# Reading a nanobody interface with TusB

The target is TusB, a sulfurtransferase complex subunit from Gammaproteobacteria, and the binder is a 124-residue nanobody. Residues are numbered sequentially along each chain, not by an antibody scheme.

Target sequence: MPALHLLANPEAARTCLLAASDGDAVLLIGDGVFARRIAGRSGIRFGVLKDDAASRGLEPMAGLEVLTYDGFVEWVANFAKTVTWR

Starting nanobody: QVKLEESGGGLVQAGGSLRLSCAASERTVKIYSMAWFRQAPGAEREFVAVIRWKDGSTYYADSVKGRFTISRDNAKVTVYLQMNNLKREDTAVYFCAVRTRATISLDPESYAYWGQGTQVTVSS

Predicted structure:
Amino acid sequence: MPALHLLANPEAARTCLLAASDGDAVLLIGDGVFARRIAGRSGIRFGVLKDDAASRGLEPMAGLEVLTYDGFVEWVANFAKTVTWR
Amino acid sequence: QVKLEESGGGLVQAGGSLRLSCAASERTVKIYSMAWFRQAPGAEREFVAVIRWKDGSTYYADSVKGRFTISRDNAKVTVYLQMNNLKREDTAVYFCAVRTRATISLDPESYAYWGQGTQVTVSS
Repeated sequence: MPALHLLANPEAARTCLLAASDGDAVLLIGDGVFARRIAGRSGIRFGVLKDDAASRGLEPMAGLEVLTYDGFVEWVANFAKTVTWR
Repeated sequence: QVKLEESGGGLVQAGGSLRLSCAASERTVKIYSMAWFRQAPGAEREFVAVIRWKDGSTYYADSVKGRFTISRDNAKVTVYLQMNNLKREDTAVYFCAVRTRATISLDPESYAYWGQGTQVTVSS
């Protein structure tokens, strides 16, 4: 069952990636947006909440999908469970 | 399916301007965003600009910010790229692309449909 990982704490990024399986996604939220350099692992989709990145001065980058509300809805619909990393 | 037709390319002197157009036709899928990419000889395809169809929000590559403007005409299902203050490094084939997912991406592999490309050449 694919999981959606909500990464809110950049210092949890390594543990989050160790727990993630192929087919999972990692969505950077809050301060977790500062862990964006973890993007690029094959088999995992990586995204960032638009407002959280913009409010922290971070521009879009390759390897990260930018999610607004309808993008977040799309992701939630595609994953069976959510795991939050604070 | 969507068919993309670019136009407006050509030869222009440095400091000049061009306007590219890309019309989408024969649509059987929802368009979430349309983007311009470019490819210089011997280089990989590079993101230039993207516009989100729903609300018109835009993102630009740093190399073109302030000089290029992406815009759209919803009724014609057409995207434009206004290119001002052109430089020799802007010389490339410019491609229009459509993304059929609700998120924004700068990665060319995320785009489902592509135009044939239009050549832009900036002379010294």

Every structure and verdict here comes from computational prediction, not from experiment.

The starting design lays its CDR3 loop along target residues 60 to 74. Binder Ile104 pairs backbone to backbone with the target's strand at Val66. Binder Ala102 and Thr103 reach the helix carrying target Asp70, Gly71 and Glu74, while binder Leu106 and Asp107 meet the target loop from Pro60 to Gly63. Salt bridges link CDR2's Arg52 and Lys54 to target Asp70, and CDR3's Arg99 to target Glu65.

Each mutant is compared with the reference, the best design so far, beginning with this one.

## 1. L106Q and D107A

This pair of CDR3 changes is computed to be strongly unfavorable. In the reference, binder Leu106 rests on target Pro60 and Met61, and binder Asp107 lies against target Ala62 and hydrogen-bonds to the Gly63 backbone. The mutant cannot be placed reliably. Glutamine makes a nonpolar contact polar and alanine removes the hydrogen-bonding group, so either could be responsible.

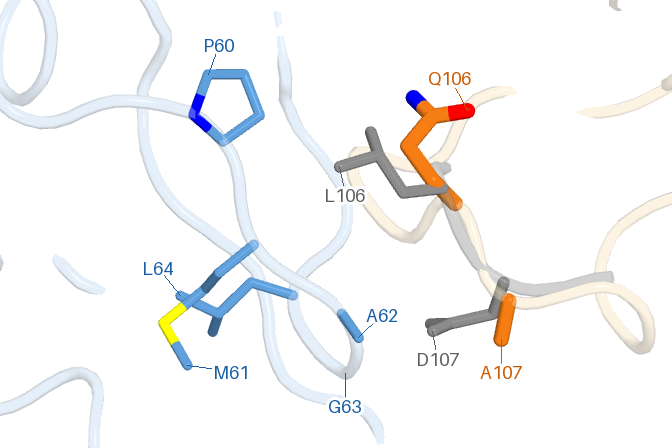
L106Q and D107A overlaid on the earlier pose near target Pro60 to Leu64, with old side chains gray, new ones orange and target residues blue. Each close-up shows one of several predicted models, with close polar atoms joined by dashes; a bond that most other predictions lack is treated as absent in the text.

## 2. T103M, I104L and L106V

The triple mutant is far inferior by the score. Binder Thr103 had hydrogen-bonded to target Glu65 and leaned on Leu67 and Gly71, with its neighbors at 104 and 106 covering the target's strand and loop. No dependable binding mode emerges. With all these CDR3 side chains reshaped together, the cause cannot be assigned.

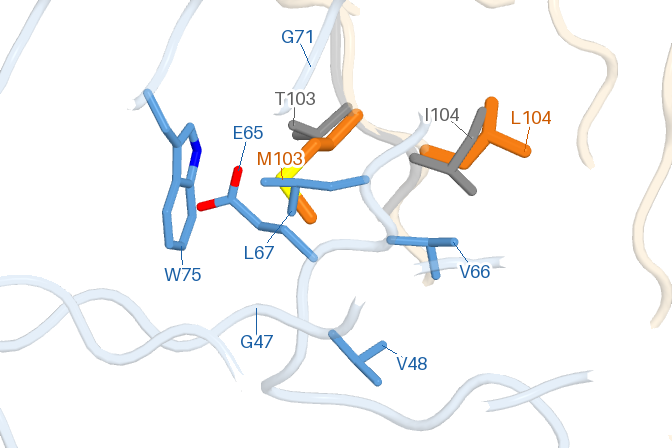
T103M and I104L overlaid on the earlier pose near target Glu65, Val66, Leu67 and Gly71.

## 3. R52D, A102P and I104L

Together these changes are computed to be favorable, and the mutant becomes the reference. In CDR2, Asp52 gives up arginine's bonds to target Thr68 and Asp70 and only grazes Thr68 and Lys50. In CDR3, Pro102 sits against target Asp70, Gly71 and Glu74, trading alanine's hydrogen bond to Glu74 for a backbone bond to Gly71. Binder Leu104 keeps the pairing with target Val66. Proline may stiffen the loop in a useful shape, though its contribution is not isolated.

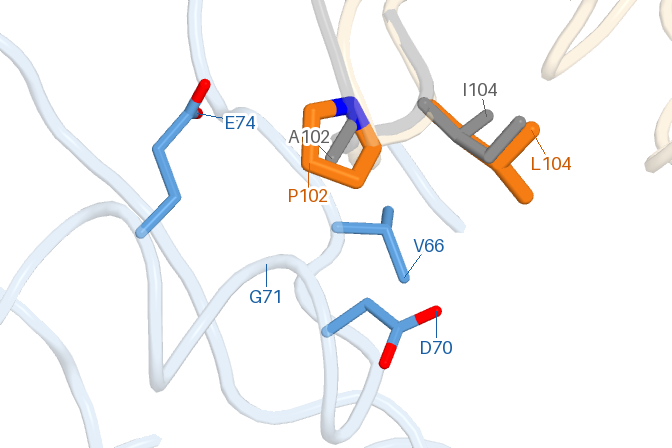
A102P and I104L beside target Val66, Asp70, Gly71 and Glu74.

## 4. L106V

L106V is superior by the score and is carried forward. The shorter CDR3 side chain shifts from target Pro60 and Met61 to Met61 and Ala62. Binder Pro102 gains a hydrogen bond to target Thr68, and binder Arg99 no longer crowds the like-charged target Arg45. A compact nonpolar residue seems to let the loop settle better. Valine alone therefore need not explain mutant 2.

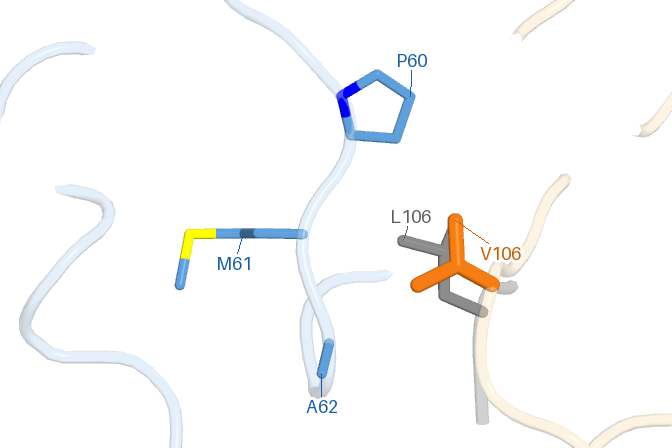
L106V next to target Pro60, Met61 and Ala62.

## 5. S57N, Y59H and R99I

This combination is computed to be unfavorable. In CDR2, Asn57 loses serine's hydrogen bond to target Lys50, while His59 keeps the contact with target Pro60 and adds Glu59. In CDR3, uncharged Ile99 cannot replace arginine's salt bridge to target Glu65, and the hydrogen bonds from binder Thr103 to that glutamate and from binder Pro102 to target Gly71 also go. The polar losses plausibly outweigh the added packing.

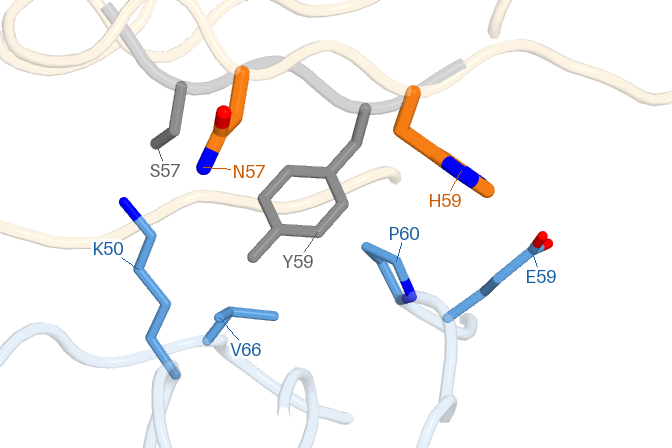
Y59H and S57N with target Lys50, Glu59, Pro60 and Val66.

## 6. T103M

On its own, T103M is far inferior by the score. Binder Thr103 offers a hydroxyl to target Glu65 while touching Leu67. Methionine is longer and lacks that hydroxyl, and the prediction finds no trustworthy pose. The lost bond or the extra length may matter in these surroundings.

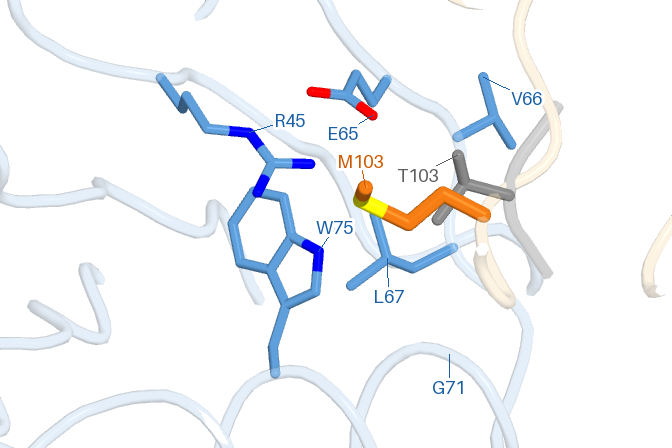
T103M among target Glu65, Val66, Leu67, Gly71 and Trp75.

## 7. T103Y

Tyrosine at the same position is computed to be unfavorable, though less severely. It spreads over target Glu65, Leu67, Gly71 and Trp75 and hydrogen-bonds to Glu74 and Trp75. However, threonine's bond to Glu65 is gone, and binder Pro102 moves its backbone pairing from target Gly71 to Thr68. The contacts do not clearly explain the decline, and having more of them is no guarantee of improvement.

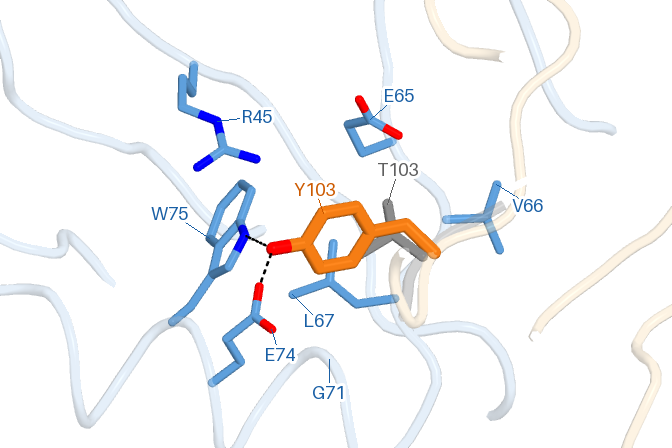
T103Y with target Glu65, Leu67, Gly71, Glu74 and Trp75.

## 8. R99K and T103M

This double mutant is superior by the score and takes over as the reference. Binder Lys99 preserves the salt bridge to target Glu65, and binder Met103 lies across Glu65 and Leu67. Binder Ser110 now hydrogen-bonds to that glutamate, perhaps standing in for threonine. Binder Pro102 switches its backbone pairing from target Gly71 to Thr68, and framework Asp62 comes near the like-charged target Glu59.

Only R99K separates this design from mutant 6, so lysine makes methionine acceptable, possibly because it is less bulky than arginine. Lysine alone is untested.

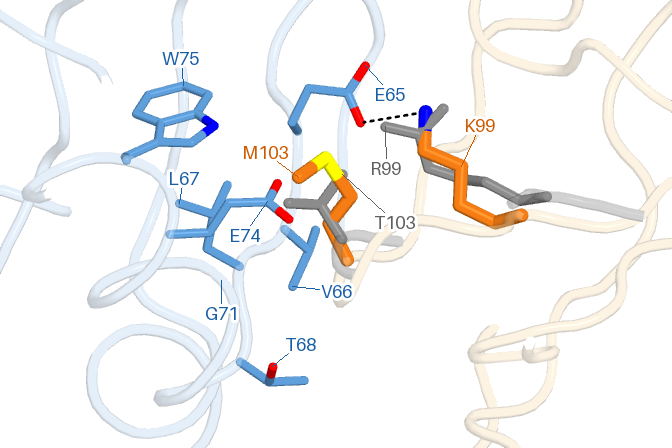
T103M and R99K near target Glu65, Leu67 and Thr68.

## 9. Y59V, R101Y and D107Y

These changes are computed to be highly unfavorable. In the reference, binder Tyr59 covers target Pro60, binder Arg101 forms a salt bridge with target Glu74, and binder Asp107 bonds to the target Gly63 backbone. The mutant shrinks the first and replaces the charged residues with large aromatic rings. Its position on the target is uncertain, and no single change can be blamed.

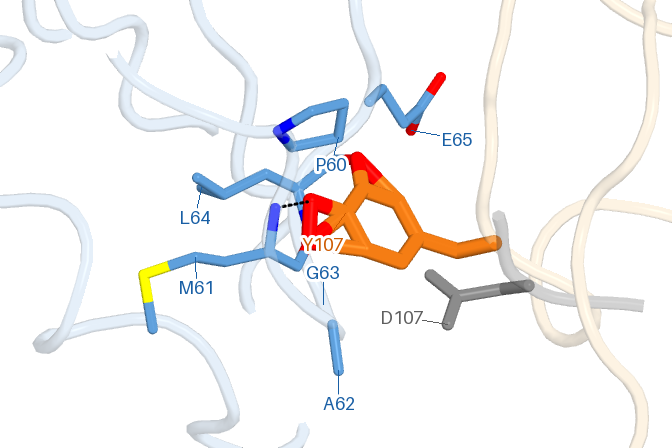
D107Y beside the target segment from Pro60 to Glu65.

## 10. Y59D and P102A

By the score, this pair is far inferior. Aspartate replaces the binder ring on target Pro60 and could bring a negative charge near target Glu59. Alanine removes the rigidity of binder Pro102, which bonded to target Thr68 and nestled against the helix. No convincing complex results, but the starting design accommodated Ala102, so the loss of proline may not be the whole explanation.

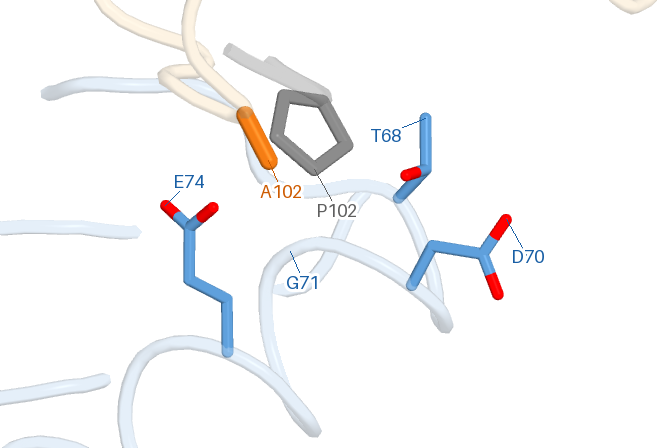
P102A overlaid on the earlier pose with target Thr68, Asp70, Gly71 and Glu74.

## 11. P102E and L104F

The two changes are computed to be strongly unfavorable, leaving no reliable pose. Glutamate at binder position 102 would face the acidic target Asp70 and Glu74, where repulsion is likely. Phenylalanine adds bulk where binder Leu104 touches target Lys50 and Val66, and might disturb the backbone pairing there.

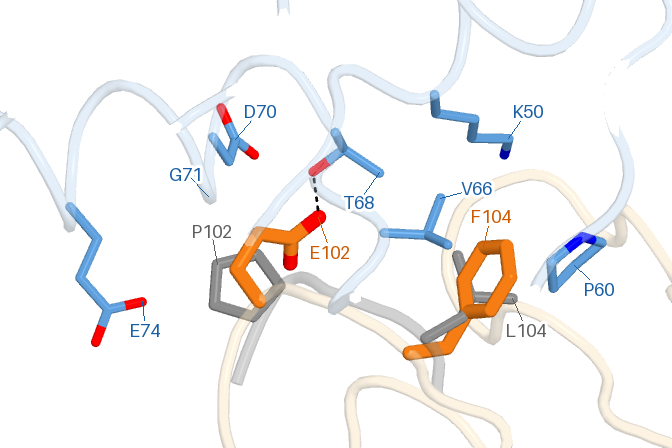
P102E and L104F near target Lys50, Val66, Asp70 and Glu74.

## 12. T28N, W53L and T58A

This mutant is superior by the score and becomes the reference. Position 28 lies in CDR1 and positions 53 and 58 in CDR2, and none touches the target consistently before or after. Elsewhere, binder Arg101 gains packing on target Glu74, while binder Leu104 leaves target Lys50. These small shifts do not explain the gain, which may come indirectly through loop shape.

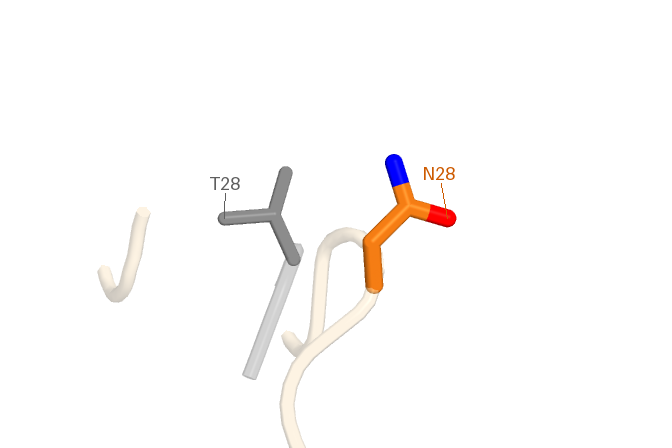
T28N, with no target residue close enough to be drawn.

## 13. L104M

L104M is computed to be essentially neutral, so leucine stays. Binder Met104 retains the backbone pairing and packing with target Val66 and also reaches Lys50. The pairing uses main-chain atoms, which probably explains why another nonpolar side chain of similar size serves equally well.

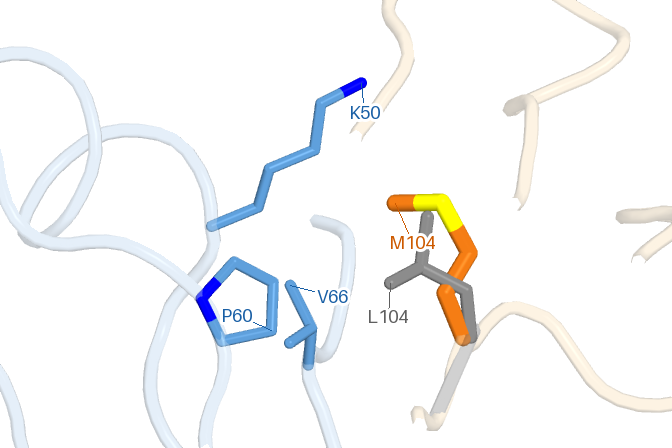
L104M with target Lys50, Pro60 and Val66.

## 14. Y59R, R101H and D107N

This set is far inferior by the score, and its placement is unresolved. Arginine replaces the binder's aromatic contact with target Pro60. Histidine, short and mostly neutral, is a poor substitute for binder Arg101 at target Glu74, and asparagine removes the charge facing the target Gly63 backbone. These are the positions changed in mutant 9, and again their effects cannot be separated.

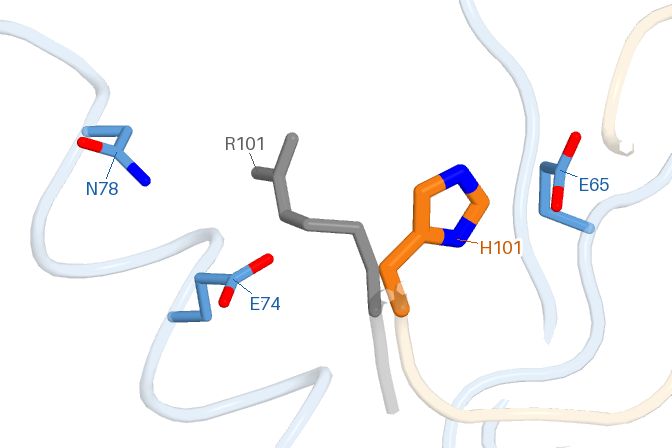
R101H overlaid on the earlier pose near target Glu65, Glu74 and Asn78.

## 15. S105D and S110Q

These CDR3 changes are computed to be very unfavorable. Binder Ser105 only brushed target Leu64 and Glu65, but aspartate puts a negative charge beside that glutamate. Binder Gln110 loses serine's hydrogen bond to it, and the salt bridge from binder Lys99 disappears too. The disrupted network around target Glu65 is the likely cause.

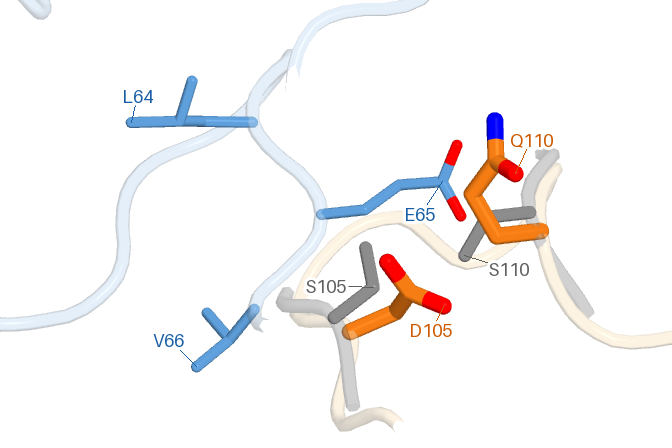
S105D and S110Q beside target Leu64, Glu65 and Val66.

## 16. P102K and S105T

The mutant is greatly inferior by the score, with no credible pose. Lysine might seem suited to target Asp70 and Glu74, but binder Pro102 sits close against Gly71, where shape may matter more than charge. Threonine also adds a branch at binder position 105, near target Glu65, and may share the blame.

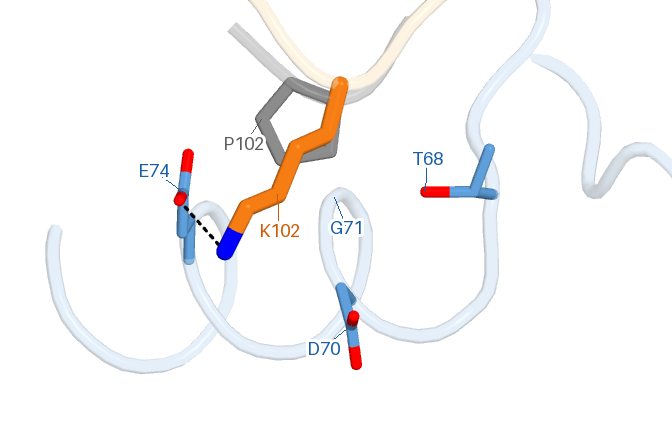
P102K facing target Thr68, Asp70, Gly71 and Glu74.

## 17. S57N and M103N

This pair is computed to be strongly unfavorable. Binder Asn57 touches target Lys50 but lacks serine's hydrogen bond. Binder Asn103 keeps contact with target Leu67 and hydrogen-bonds to Glu65, yet binder Lys99 loses its salt bridge there. As in mutants 5 and 15, losing that bridge accompanies a decline, and the new hydrogen bond apparently cannot compensate.

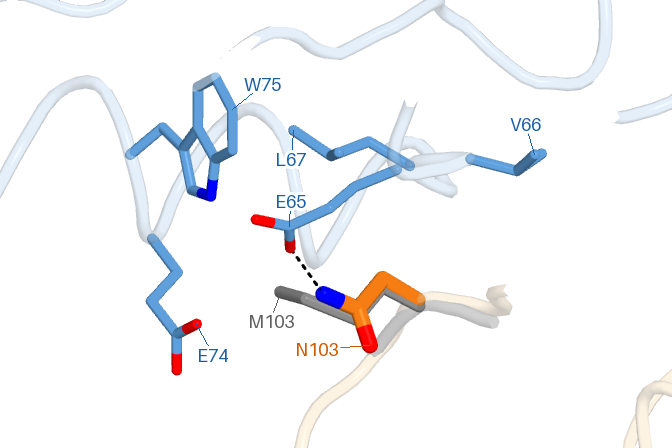
M103N with target Glu65, Val66, Leu67 and Trp75.

## 18. D52W and P102F

These aromatic replacements are far inferior by the score. Tryptophan removes the salt bridge that binder Asp52 now makes with target Lys50, and phenylalanine puts a large ring where binder Pro102 fits against target Asp70 and Gly71. The complex cannot be modelled with confidence, and either lost charge or crowding could account for that.

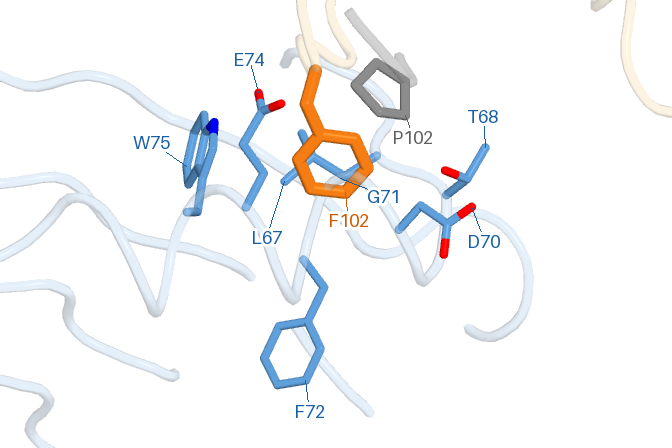
P102F overlaid on the earlier pose near target Thr68, Asp70, Gly71 and Glu74.

## What the predictions favor against TusB

The best design overall is mutant 12, which carries T28N, R52D, W53L, T58A, R99K, A102P, T103M, I104L and L106V. It is far superior to the start by the score, and its interface is predicted with confidence.

Final nanobody: QVKLEESGGGLVQAGGSLRLSCAASERNVKIYSMAWFRQAPGAEREFVAVIDLKDGSAYYADSVKGRFTISRDNAKVTVYLQMNNLKREDTAVYFCAVKTRPMLSVDPESYAYWGQGTQVTVSS

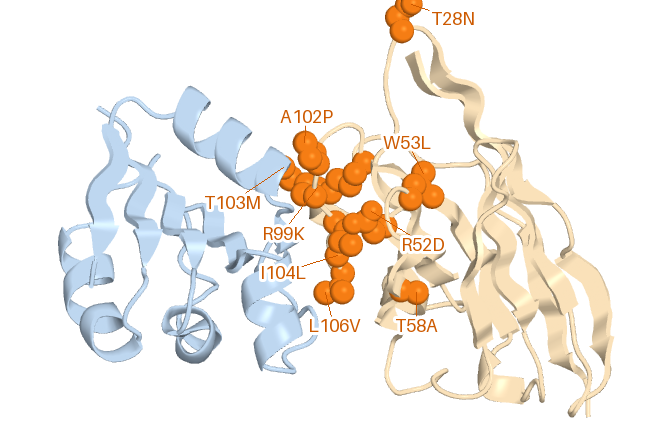
The final complex, with the target pale blue, the binder pale orange and side chains that differ from the start as orange spheres.

The predictions favor a CDR3 that follows the target's strand closely. Binder position 102 suits a compact proline against target Thr68, Asp70 and Gly71. Position 104 suits leucine or methionine, with its backbone paired to target Val66, and position 106 suits a small nonpolar valine against the target loop at Met61. Methionine at 103 covers target Glu65 and Leu67, but is favored only alongside binder Lys99.

Complementary polar groups surround this core. Target Glu65 takes binder Lys99 and Ser110, target Glu74 takes binder Arg101, and target Lys50 takes binder Asp52, Asp55 and Ser57. Binder Tyr59 rests on target Pro60, binder Asp107 bonds to the target Gly63 backbone, and framework Lys65 pairs with target Glu59.

The computed results argue against placing acids near target Glu65, Asp70 or Glu74, putting large side chains at binder position 102, using tyrosine at 103, or breaking the salt bridge from position 99. Most of this evidence comes from combined changes, so it supports the overall arrangement more firmly than any single residue.